Nanobody design against a Clostridiaceae DUF2004 protein

The target is a DUF2004 domain-containing protein from Clostridiaceae, with this sequence: MLDKNTIIQNLQNEGLDEIDEIEYDDEDVIVLNFFYTFDETELDAARQFANDNAEEEKTEDEWYEECFLPYLTDMAADNIKDIVDEIGEKFDLEGEFILYEMDRDYHDQCECILVLTKKGKDVDIEQILEEIEQ

The site spans several strands and the neighboring helices and loops, and it mixes acidic side chains with aromatic and aliphatic ones. The binder is a nanobody (VHH) that starts from this sequence: EVQLLESGGGEVQPGGSLRLSCAASGFSVSNSRLHWYRQAPGKQREWVSTIFISGNTKYASSVKGRFTISRDNAKNTLYLQMSSLRAEDTAVYYCAKQTAVGSGGSGDTYWGQGTLVTVKP

Here is the predicted structure of the unmutated complex.
């Protein structure tokens, strides 16, 4: 459980970027901050999805906010969940995460907060984040 | 209650500098995701810069190299240091705090009242 360096290395090997630990006062809880970086294939898929699903008369604002950005967020969430599930199996941990919204002018990365805990420990990621912000 | 109060705006000549401040209350700036946005007359609000929970920073391409976002934990204040100012930087500048909400839920963004920066031609 407490081999943070190995966990972080595994997350890096899956392609997650700029991984930092946020200090939290519970030895059974690891809080990590990192980014999911989209490659050009993923960005092209989001563009194709938005082109196929945006109504012809929608503005560029609607193309981004209703189609493109939600697609990227969903893709990042799906991929991160797969990575977190694999880490959880390997290290006998449970993981919960949240993603921050992206902006049309800055969408090449999606910021994530991941909380890893020993199995069976009840945690509330929203409460942990509130504690960290205090 | 989360509150954000911007100050430091004013008139400046092209090439000049200003430092904007955002005094925060109801939360700590040290582990918060905080932003600067700006809005020029008749335009949509535009993202300027973000300081992430880790302390890492990102900037819009139009301001990169000229603006610096930072925070002072002792004063619980977010800053935007602006240099090499141009006419197109004229706008009302807003600081914002984004709450962390997972996918499927709406995150709340808390906005300050804004401070006006005018770069005279």
């Amino acid at each position: 459980m407490l081999d943070k360096n190995t966990i972080i290395q595994n997350l890096q090997n899956e392609g997650l970027d700029e991984i930092d630990e946020i200090e939290y006062d519970d030895e059974d809880v690891i809080v990590l901050n990192f980014f999911y970086t989209f490659d050009e294939t993923e960005l092209d898929a989001a563009r194709q999805f938005a082109n196929d699903n945006a109504e012809e008369e929608k503005t560029e604002d609607e193309w981004y906010e209703e189609c493109f950005l939600p697609y990227l967020t969903d893709m990042a969430a799906d991929n991160i969940k797969d990575i977190v599930d694999e880490i959880g199996e390997k290290f006998d941990l449970e993981g919960e995460f949240i993603l921050y919204e992206m902006d049309r002018d800055y969408h090449d990365q999606c910021e994530c907060i991941l909380v890893l805990t020993k199995k069976g420990k009840d945690v509330d990621i929203e409460q942990i984040l509130e504690e960290i912000e205090q | 209650e989360v509150q954000l109060l911007e100050s430091g705006g004013g008139e400046v000549q092209p090439g000049g500098s200003l430092r904007l401040s955002c005094a925060a209350s109801g939360f700590s700036v040290s582990n918060s995701r905080l932003h600067w946005y700006r809005q020029a007359p008749g335009k949509q609000r535009e993202w300027v810069s973000t300081i992430f929970i880790s302390g890492n920073t990102k900037y819009a391409s139009s301001v990169k190299g000229r603006f610096t976002i930072s925070r002072d934990n002792a004063k619980n204040t977010l800053y935007l240091q602006m240099s090499s100012l141009r006419a197109e930087d004229t706008a009302v500048y807003y600081c914002a705090k984004q709450t962390a909400v997972g996918s499927g839920g709406s995150g709340d963004t808390y906005w300050g009242q804004g401070t006006l920066v005018t770069v005279k031609p």

None of these nanobodies has been made or assayed, so every structure and every effect on binding is a prediction. Residues are numbered sequentially along each chain, not by an antibody scheme. Each mutant is built on the best design so far and compared with it.

Histidine in place of Gln98, in the binder's CDR3, lowers predicted affinity. The glutamine rests against the target's Tyr100, a strand residue, whereas the mutant cannot be placed on the target with confidence. A rigid ring may fit here less easily than a flexible amide side chain, though there are no new contacts to confirm this. Gln98 stays.

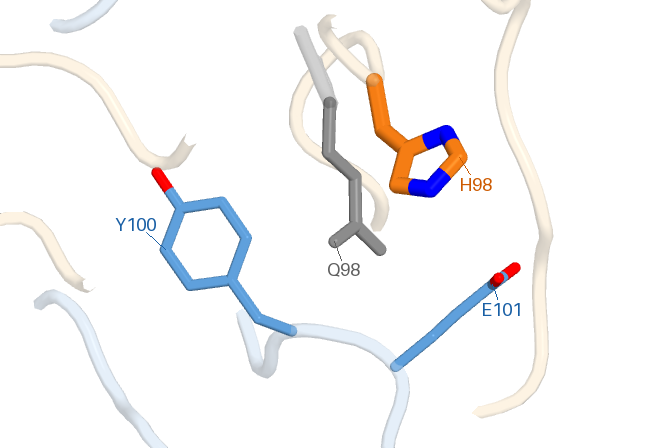
Histidine in place of Gln98 near target Tyr100 and Glu101, with the old side chain in gray, the new one in orange and the target's residues in blue. Only one of the repeated predictions is pictured each time, with dashes for its possible hydrogen bonds; the text counts only contacts that most of the models share.

With lysine in place of Asn56, in CDR2, the modelled interaction gets stronger. The asparagine makes a hydrogen bond to the target's Glu18. Lysine forms a salt bridge with that glutamate, lies against both it and target Phe35, and hydrogen-bonds to target Gln109. Its long hydrocarbon stem and charged tip probably suit a spot where an aromatic ring adjoins an acid. Elsewhere, binder Arg33 gains a hydrogen bond to target Tyr106, and binder Ile53 gains contact with target Glu111. Lys56 is carried forward.

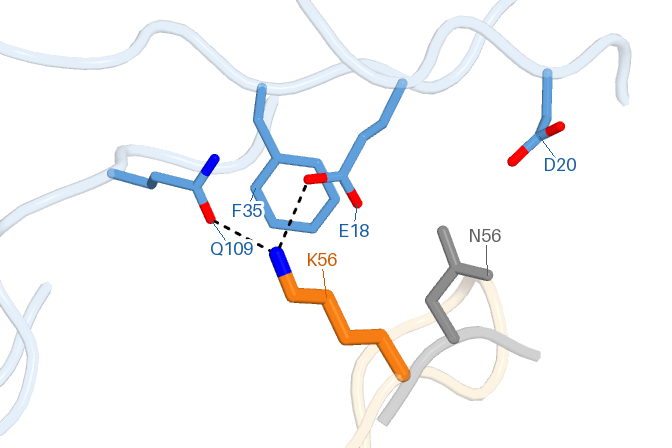
Lysine in place of Asn56, with target Glu18, Asp20, Phe35 and Gln109.

Aspartate in place of Ser54, also in CDR2, gives a predicted loss. The serine only grazes the target's Asp20, Asn33, Phe35 and Glu111, and the mutant has no reliable bound model. Repulsion is a plausible cause, since the replacement brings a negative charge close to the target's own carboxylates. The serine is retained.

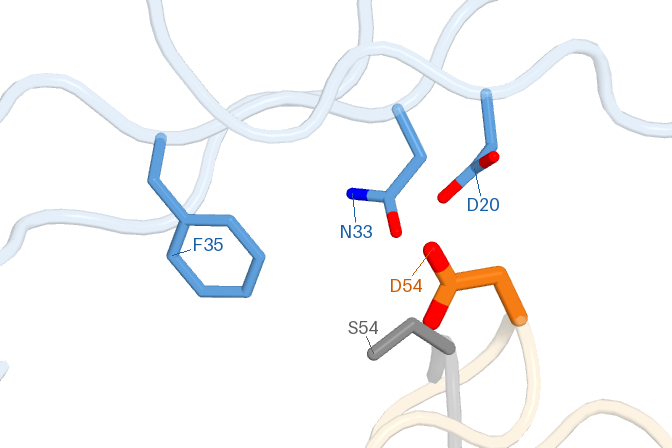
Aspartate in place of Ser54, beside target Asp20, Asn33 and Phe35.

A mutant with tyrosine in place of Asn31 in CDR1 and lysine in place of Gln98 in CDR3 is a far poorer predicted binder. Asn31 touches the target's Ile132 and hydrogen-bonds to its backbone, while Gln98 lies against target Tyr100. With both replaced, the nanobody's position becomes uncertain. Either replacement or both could be responsible, and neither is kept.

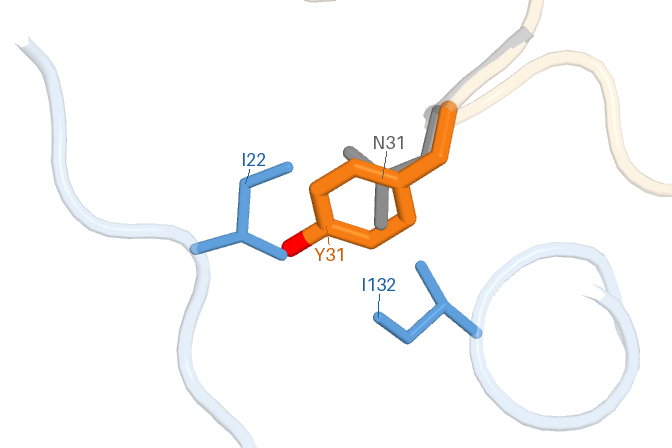
Tyrosine in place of Asn31, with target Ile22 and Ile132.

Tyrosine in place of Ser32, in CDR1, brings a large predicted loss. The serine makes only glancing contact with the target's Glu133, so there is little direct interaction to lose, yet the mutant yields no trustworthy complex. The big ring may crowd the interface or distort CDR1. Ser32 remains.

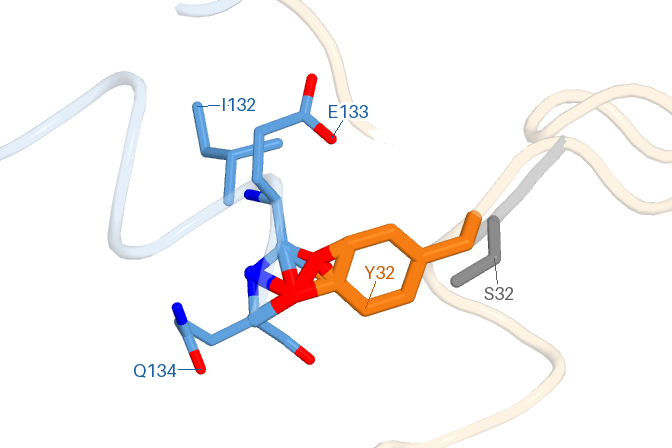
Tyrosine in place of Ser32, near target Ile132, Glu133 and Gln134.

With proline in place of Ala100, in CDR3, predicted affinity is higher. Both residues sit against the target's Ile98 and Tyr100, so the partners are unchanged. Proline restricts the backbone and adds nonpolar surface, which may hold the loop in a shape that suits this strand. Binder Ile53 also shifts, meeting target Ile22 while giving up its packing and backbone hydrogen bond with target Glu111, and binder Ser106 loses a hydrogen bond to target Glu101. Pro100 joins Lys56 in the best design so far.

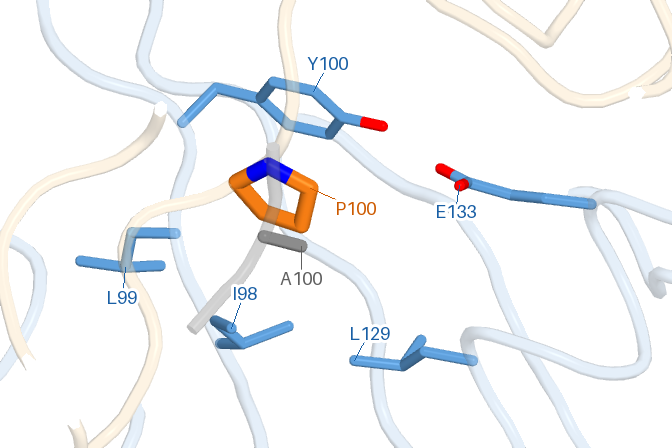
Proline in place of Ala100, with target Ile98, Leu99, Tyr100, Leu129 and Glu133.

Methionine in place of Asn31, in CDR1, makes the modelled interaction much weaker. The asparagine hydrogen-bonds to the backbone of the target's Ile132, and the mutant finds no convincing position on the target. Methionine lacks the amide for such a bond, as does the tyrosine tried earlier. Because this replacement comes alone, it points more directly to a need for a short polar side chain. Asn31 is kept.

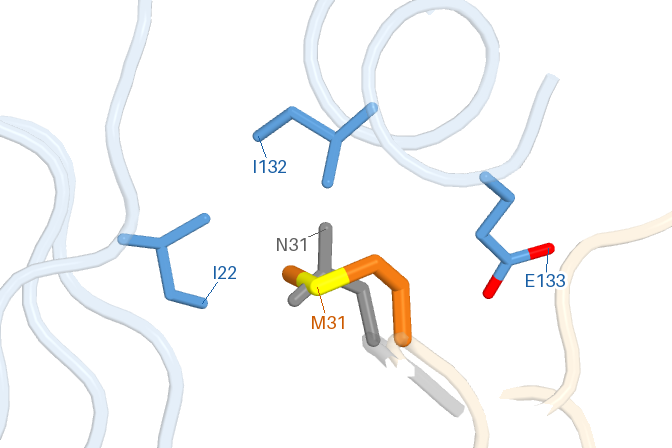
Methionine in place of Asn31, beside target Ile22, Ile132 and Glu133.

Tyrosine in place of Gly102, in CDR3, produces a poorer predicted binder. Glycine hardly reaches the target's Ile98, while tyrosine lies against it and against Ile125 and Glu126 on a target helix. Binder Ile53 also recovers its backbone hydrogen bond to target Glu111. These added contacts do not explain the loss, although fitting the ring might strain the loop. The design keeps Gly102.

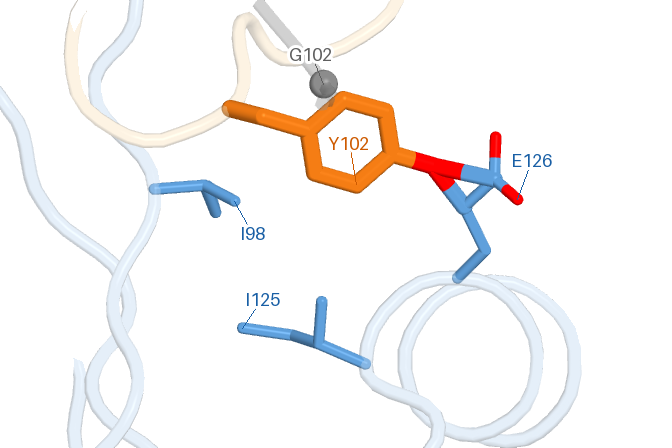
Tyrosine in place of Gly102, with target Ile98, Ile125 and Glu126.

Alanine in place of Pro100 together with arginine in place of Val101, both in CDR3, lowers predicted affinity. Alanine still touches the target's Ile98 and Tyr100. Valine's main-chain hydrogen bond to the backbone of target Leu99 and its contact with target Glu101 disappear, and the arginine lies against target Glu126 instead. Binder Ile53 and Ser54 gain backbone hydrogen bonds to target Glu111 and Asn33 respectively, and binder Lys58 meets target Tyr106, evidently without making up the difference. Alanine has already compared unfavorably with proline, so the arginine's share of the loss is unclear. Both replacements are dropped.

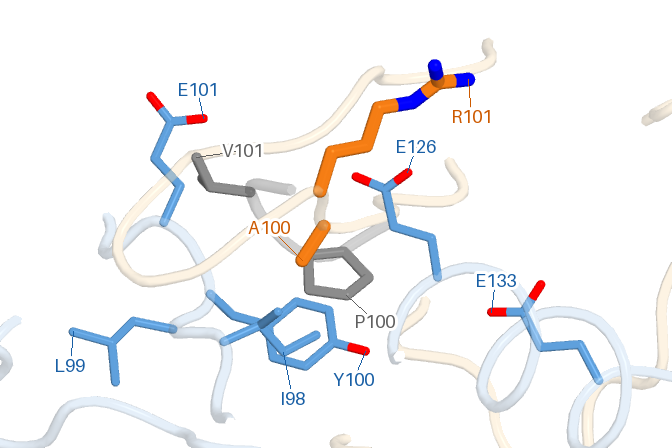
Alanine in place of Pro100 and arginine in place of Val101, with target Ile98, Leu99, Tyr100, Glu101, Glu126 and Glu133.

Glycine in place of Ser54, in CDR2, leaves predicted affinity about the same. Serine skims the target's Asp20, Asn33 and Phe35, and glycine still skims Asp20 and Asn33. Binder Ile53 gains a backbone hydrogen bond to target Glu111, while binder Gln98 loses touch with target Tyr100. The hydroxyl seems dispensable, which suggests that aspartate's problem is its added charge or size. Ser54 stays.

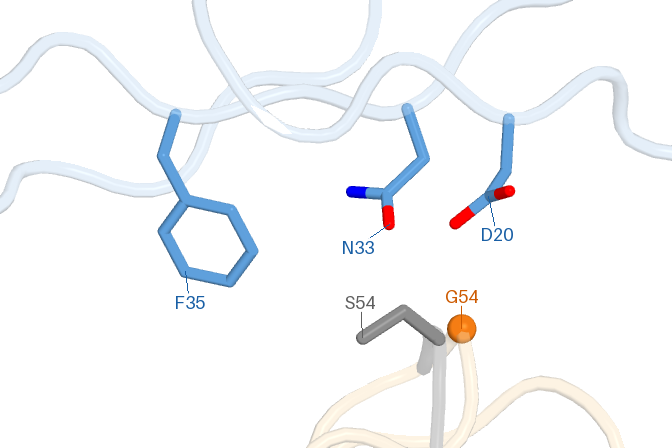
Glycine in place of Ser54, near target Asp20, Asn33 and Phe35.

Leucine in place of Arg33, in CDR1, gives a predicted gain. Arginine lies against the target's Tyr100 and forms a salt bridge with its Glu111, whereas leucine keeps only the tyrosine contact. Binder Ile53 now packs against target Glu111 and makes a backbone hydrogen bond to it, leaving target Ile22 and Asn33. Binder Ser28 gains contact with target Glu133, and binder Gln98 parts from target Tyr100. A salt bridge does not always repay the cost of stripping water from its charges, and a compact nonpolar side chain may sit more comfortably beside the ring. Leu33 is carried forward.

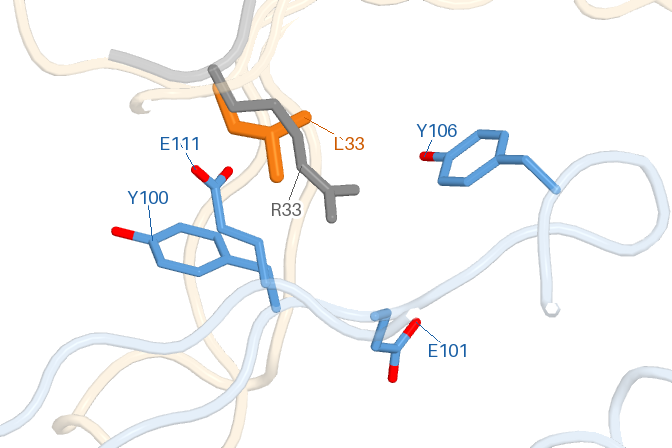
Leucine in place of Arg33, with target Tyr100, Glu101, Tyr106 and Glu111.

With isoleucine in place of Gly102, in CDR3, the modelled interaction is essentially unchanged in strength. Glycine has no lasting target contact in this design. Isoleucine reaches the target's Glu126, but binder Gly104 loses its backbone hydrogen bond to that residue, and the effects may cancel. As with tyrosine, extra contact from this position brings no predicted benefit, and the glycine remains.

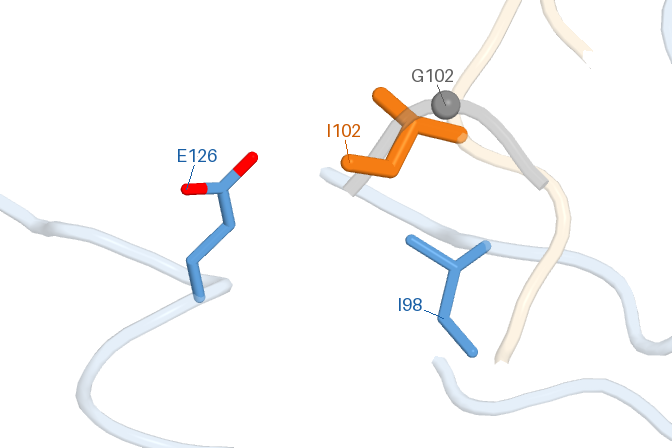
Isoleucine in place of Gly102, beside target Ile98 and Glu126.

Serine in place of Ile53, in CDR2, sharply lowers predicted affinity. The isoleucine nestles among the target's strand residues Tyr100, Glu111 and Ile113, with a backbone hydrogen bond to Glu111. No dependable bound arrangement emerges for the mutant. Serine is probably too small and polar to cover this largely hydrophobic patch, and Ile53 is retained.

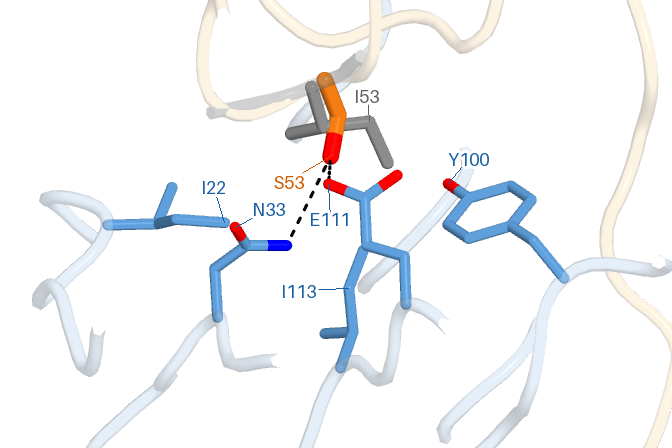
Serine in place of Ile53, with target Ile22, Asn33, Tyr100, Glu111 and Ile113.

Alanine in place of Pro100, this time alone, weakens the modelled interaction. Either residue contacts the target's Ile98 and Tyr100. With alanine, however, binder Ser28 no longer packs against target Glu133, and binder Gly104 loses its backbone hydrogen bond to target Glu126. The preference for proline thus holds with Leu33 present, consistent with a role in shaping CDR3. Pro100 stays.

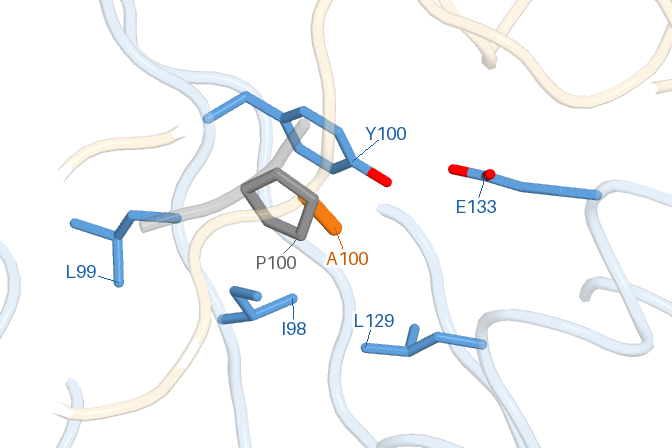
Alanine in place of Pro100, with target Ile98, Leu99, Tyr100, Leu129 and Glu133.

Methionine in place of Lys56, in CDR2, results in a predicted loss. Methionine preserves the contact with the target's Phe35 but gives up the packing and salt bridge at its Glu18 and the hydrogen bond to its Gln109. Binder Ser28 also loses its packing against target Glu133. Since both side chains are long and flexible, the comparison suggests that lysine's charged tip matters. Lys56 is kept.

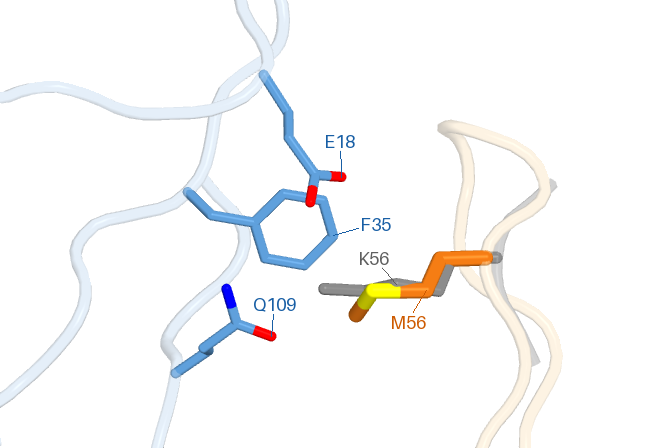
Methionine in place of Lys56, near target Glu18, Phe35 and Gln109.

The mutant with isoleucine in place of Val101 and glycine in place of Ser103, both in CDR3, is a better predicted binder. Like valine, isoleucine pairs its backbone with that of the target's Leu99 and leans on target Glu101. Gly103, like the serine, only brushes target Ile98 and Glu126, and it also comes near target Ile125. Binder Gln98 returns to target Tyr100, while binder Gly104 loses its backbone hydrogen bond to target Glu126. More nonpolar surface or a freer turn might help, but the contacts offer no clear explanation and neither replacement is tested alone. Both are carried forward.

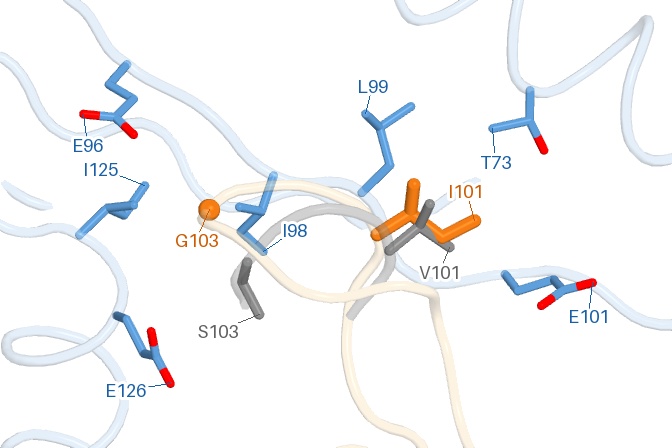
Isoleucine in place of Val101 and glycine in place of Ser103, with target Thr73, Glu96, Ile98, Leu99, Glu101, Ile125 and Glu126.

With isoleucine in place of Leu33, in CDR1, predicted affinity is lower. Isoleucine keeps the contact with the target's Tyr100 and adds one with its Glu111. Binder Ile53 gains contact with target Asn33, while Gln44 in the binder's framework loses its hydrogen bond to target Asp61. The local contacts do not account for the loss, though branching nearer the backbone may fit less well here. Leu33 remains.

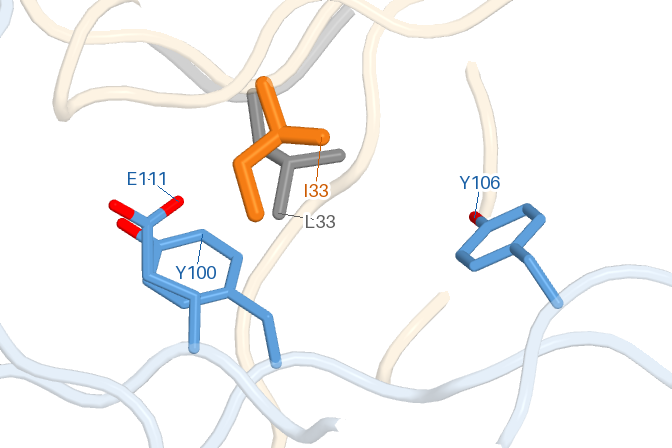
Isoleucine in place of Leu33, beside target Tyr100, Tyr106 and Glu111.

Arginine in place of Lys58, in CDR2, makes no appreciable difference to predicted affinity. Each forms a salt bridge with the target's Asp108 and a hydrogen bond to its Gln109, so either long, positive side chain appears to serve. The design keeps Lys58.

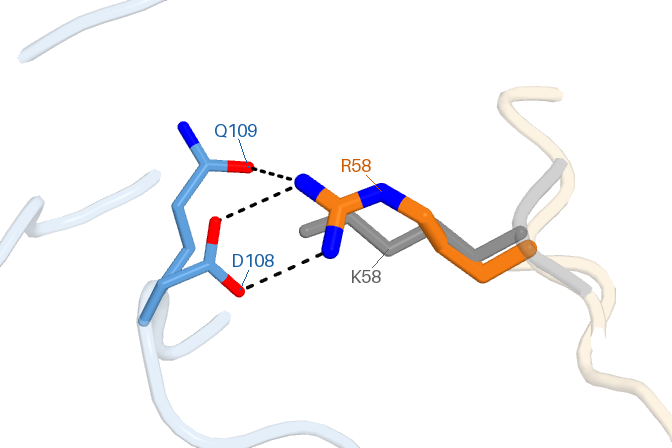
Arginine in place of Lys58, with target Asp108 and Gln109.

The best design overall has leucine in place of Arg33, lysine in place of Asn56, proline in place of Ala100, isoleucine in place of Val101 and glycine in place of Ser103. It is a far better predicted binder than the starting nanobody, and its interface is modelled with confidence. Its sequence is: EVQLLESGGGEVQPGGSLRLSCAASGFSVSNSLLHWYRQAPGKQREWVSTIFISGKTKYASSVKGRFTISRDNAKNTLYLQMSSLRAEDTAVYYCAKQTPIGGGGSGDTYWGQGTLVTVKP

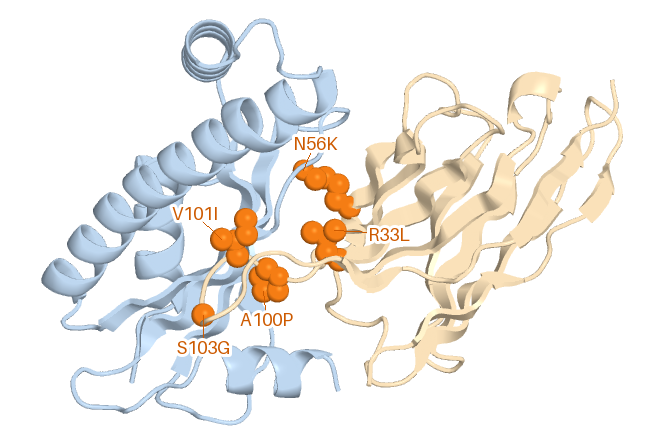
The whole final complex, with the target in pale blue, the binder in pale orange and the side chains that differ from the start as orange spheres.

Against this target, the predictions favor nonpolar side chains over the strands around its Tyr100: isoleucine at binder position 53, leucine at 33 and proline at 100, with glutamine alongside at 98. Isoleucine at binder position 101, favored jointly with glycine at 103, maintains the backbone pairing with target Leu99. Around this center they favor specific polar partners, namely binder Asn31 for the backbone of target Ile132 and binder Lys56 for target Glu18 and Gln109, with lysine or arginine equally suited to position 58 beside target Asp108. The modelled interface also includes binder His35, Trp47 and Phe52 around target Tyr106, binder Tyr37 at target Asp103, and binder Ser28 and Lys97 at target Glu133, although no mutant tests these.

In the binder, the predictions most strongly disfavor serine at 53, methionine at 31 and tyrosine at 32. They also argue against aspartate at 54, histidine at 98, tyrosine at 102, isoleucine at 33, alanine at 100 and removing the charge at 56. Although the target is acidic, positive charge is favored only in particular places: lysine beside its Glu18 is a predicted gain, while beside its Tyr100 leucine is preferred to a salt-bridging arginine.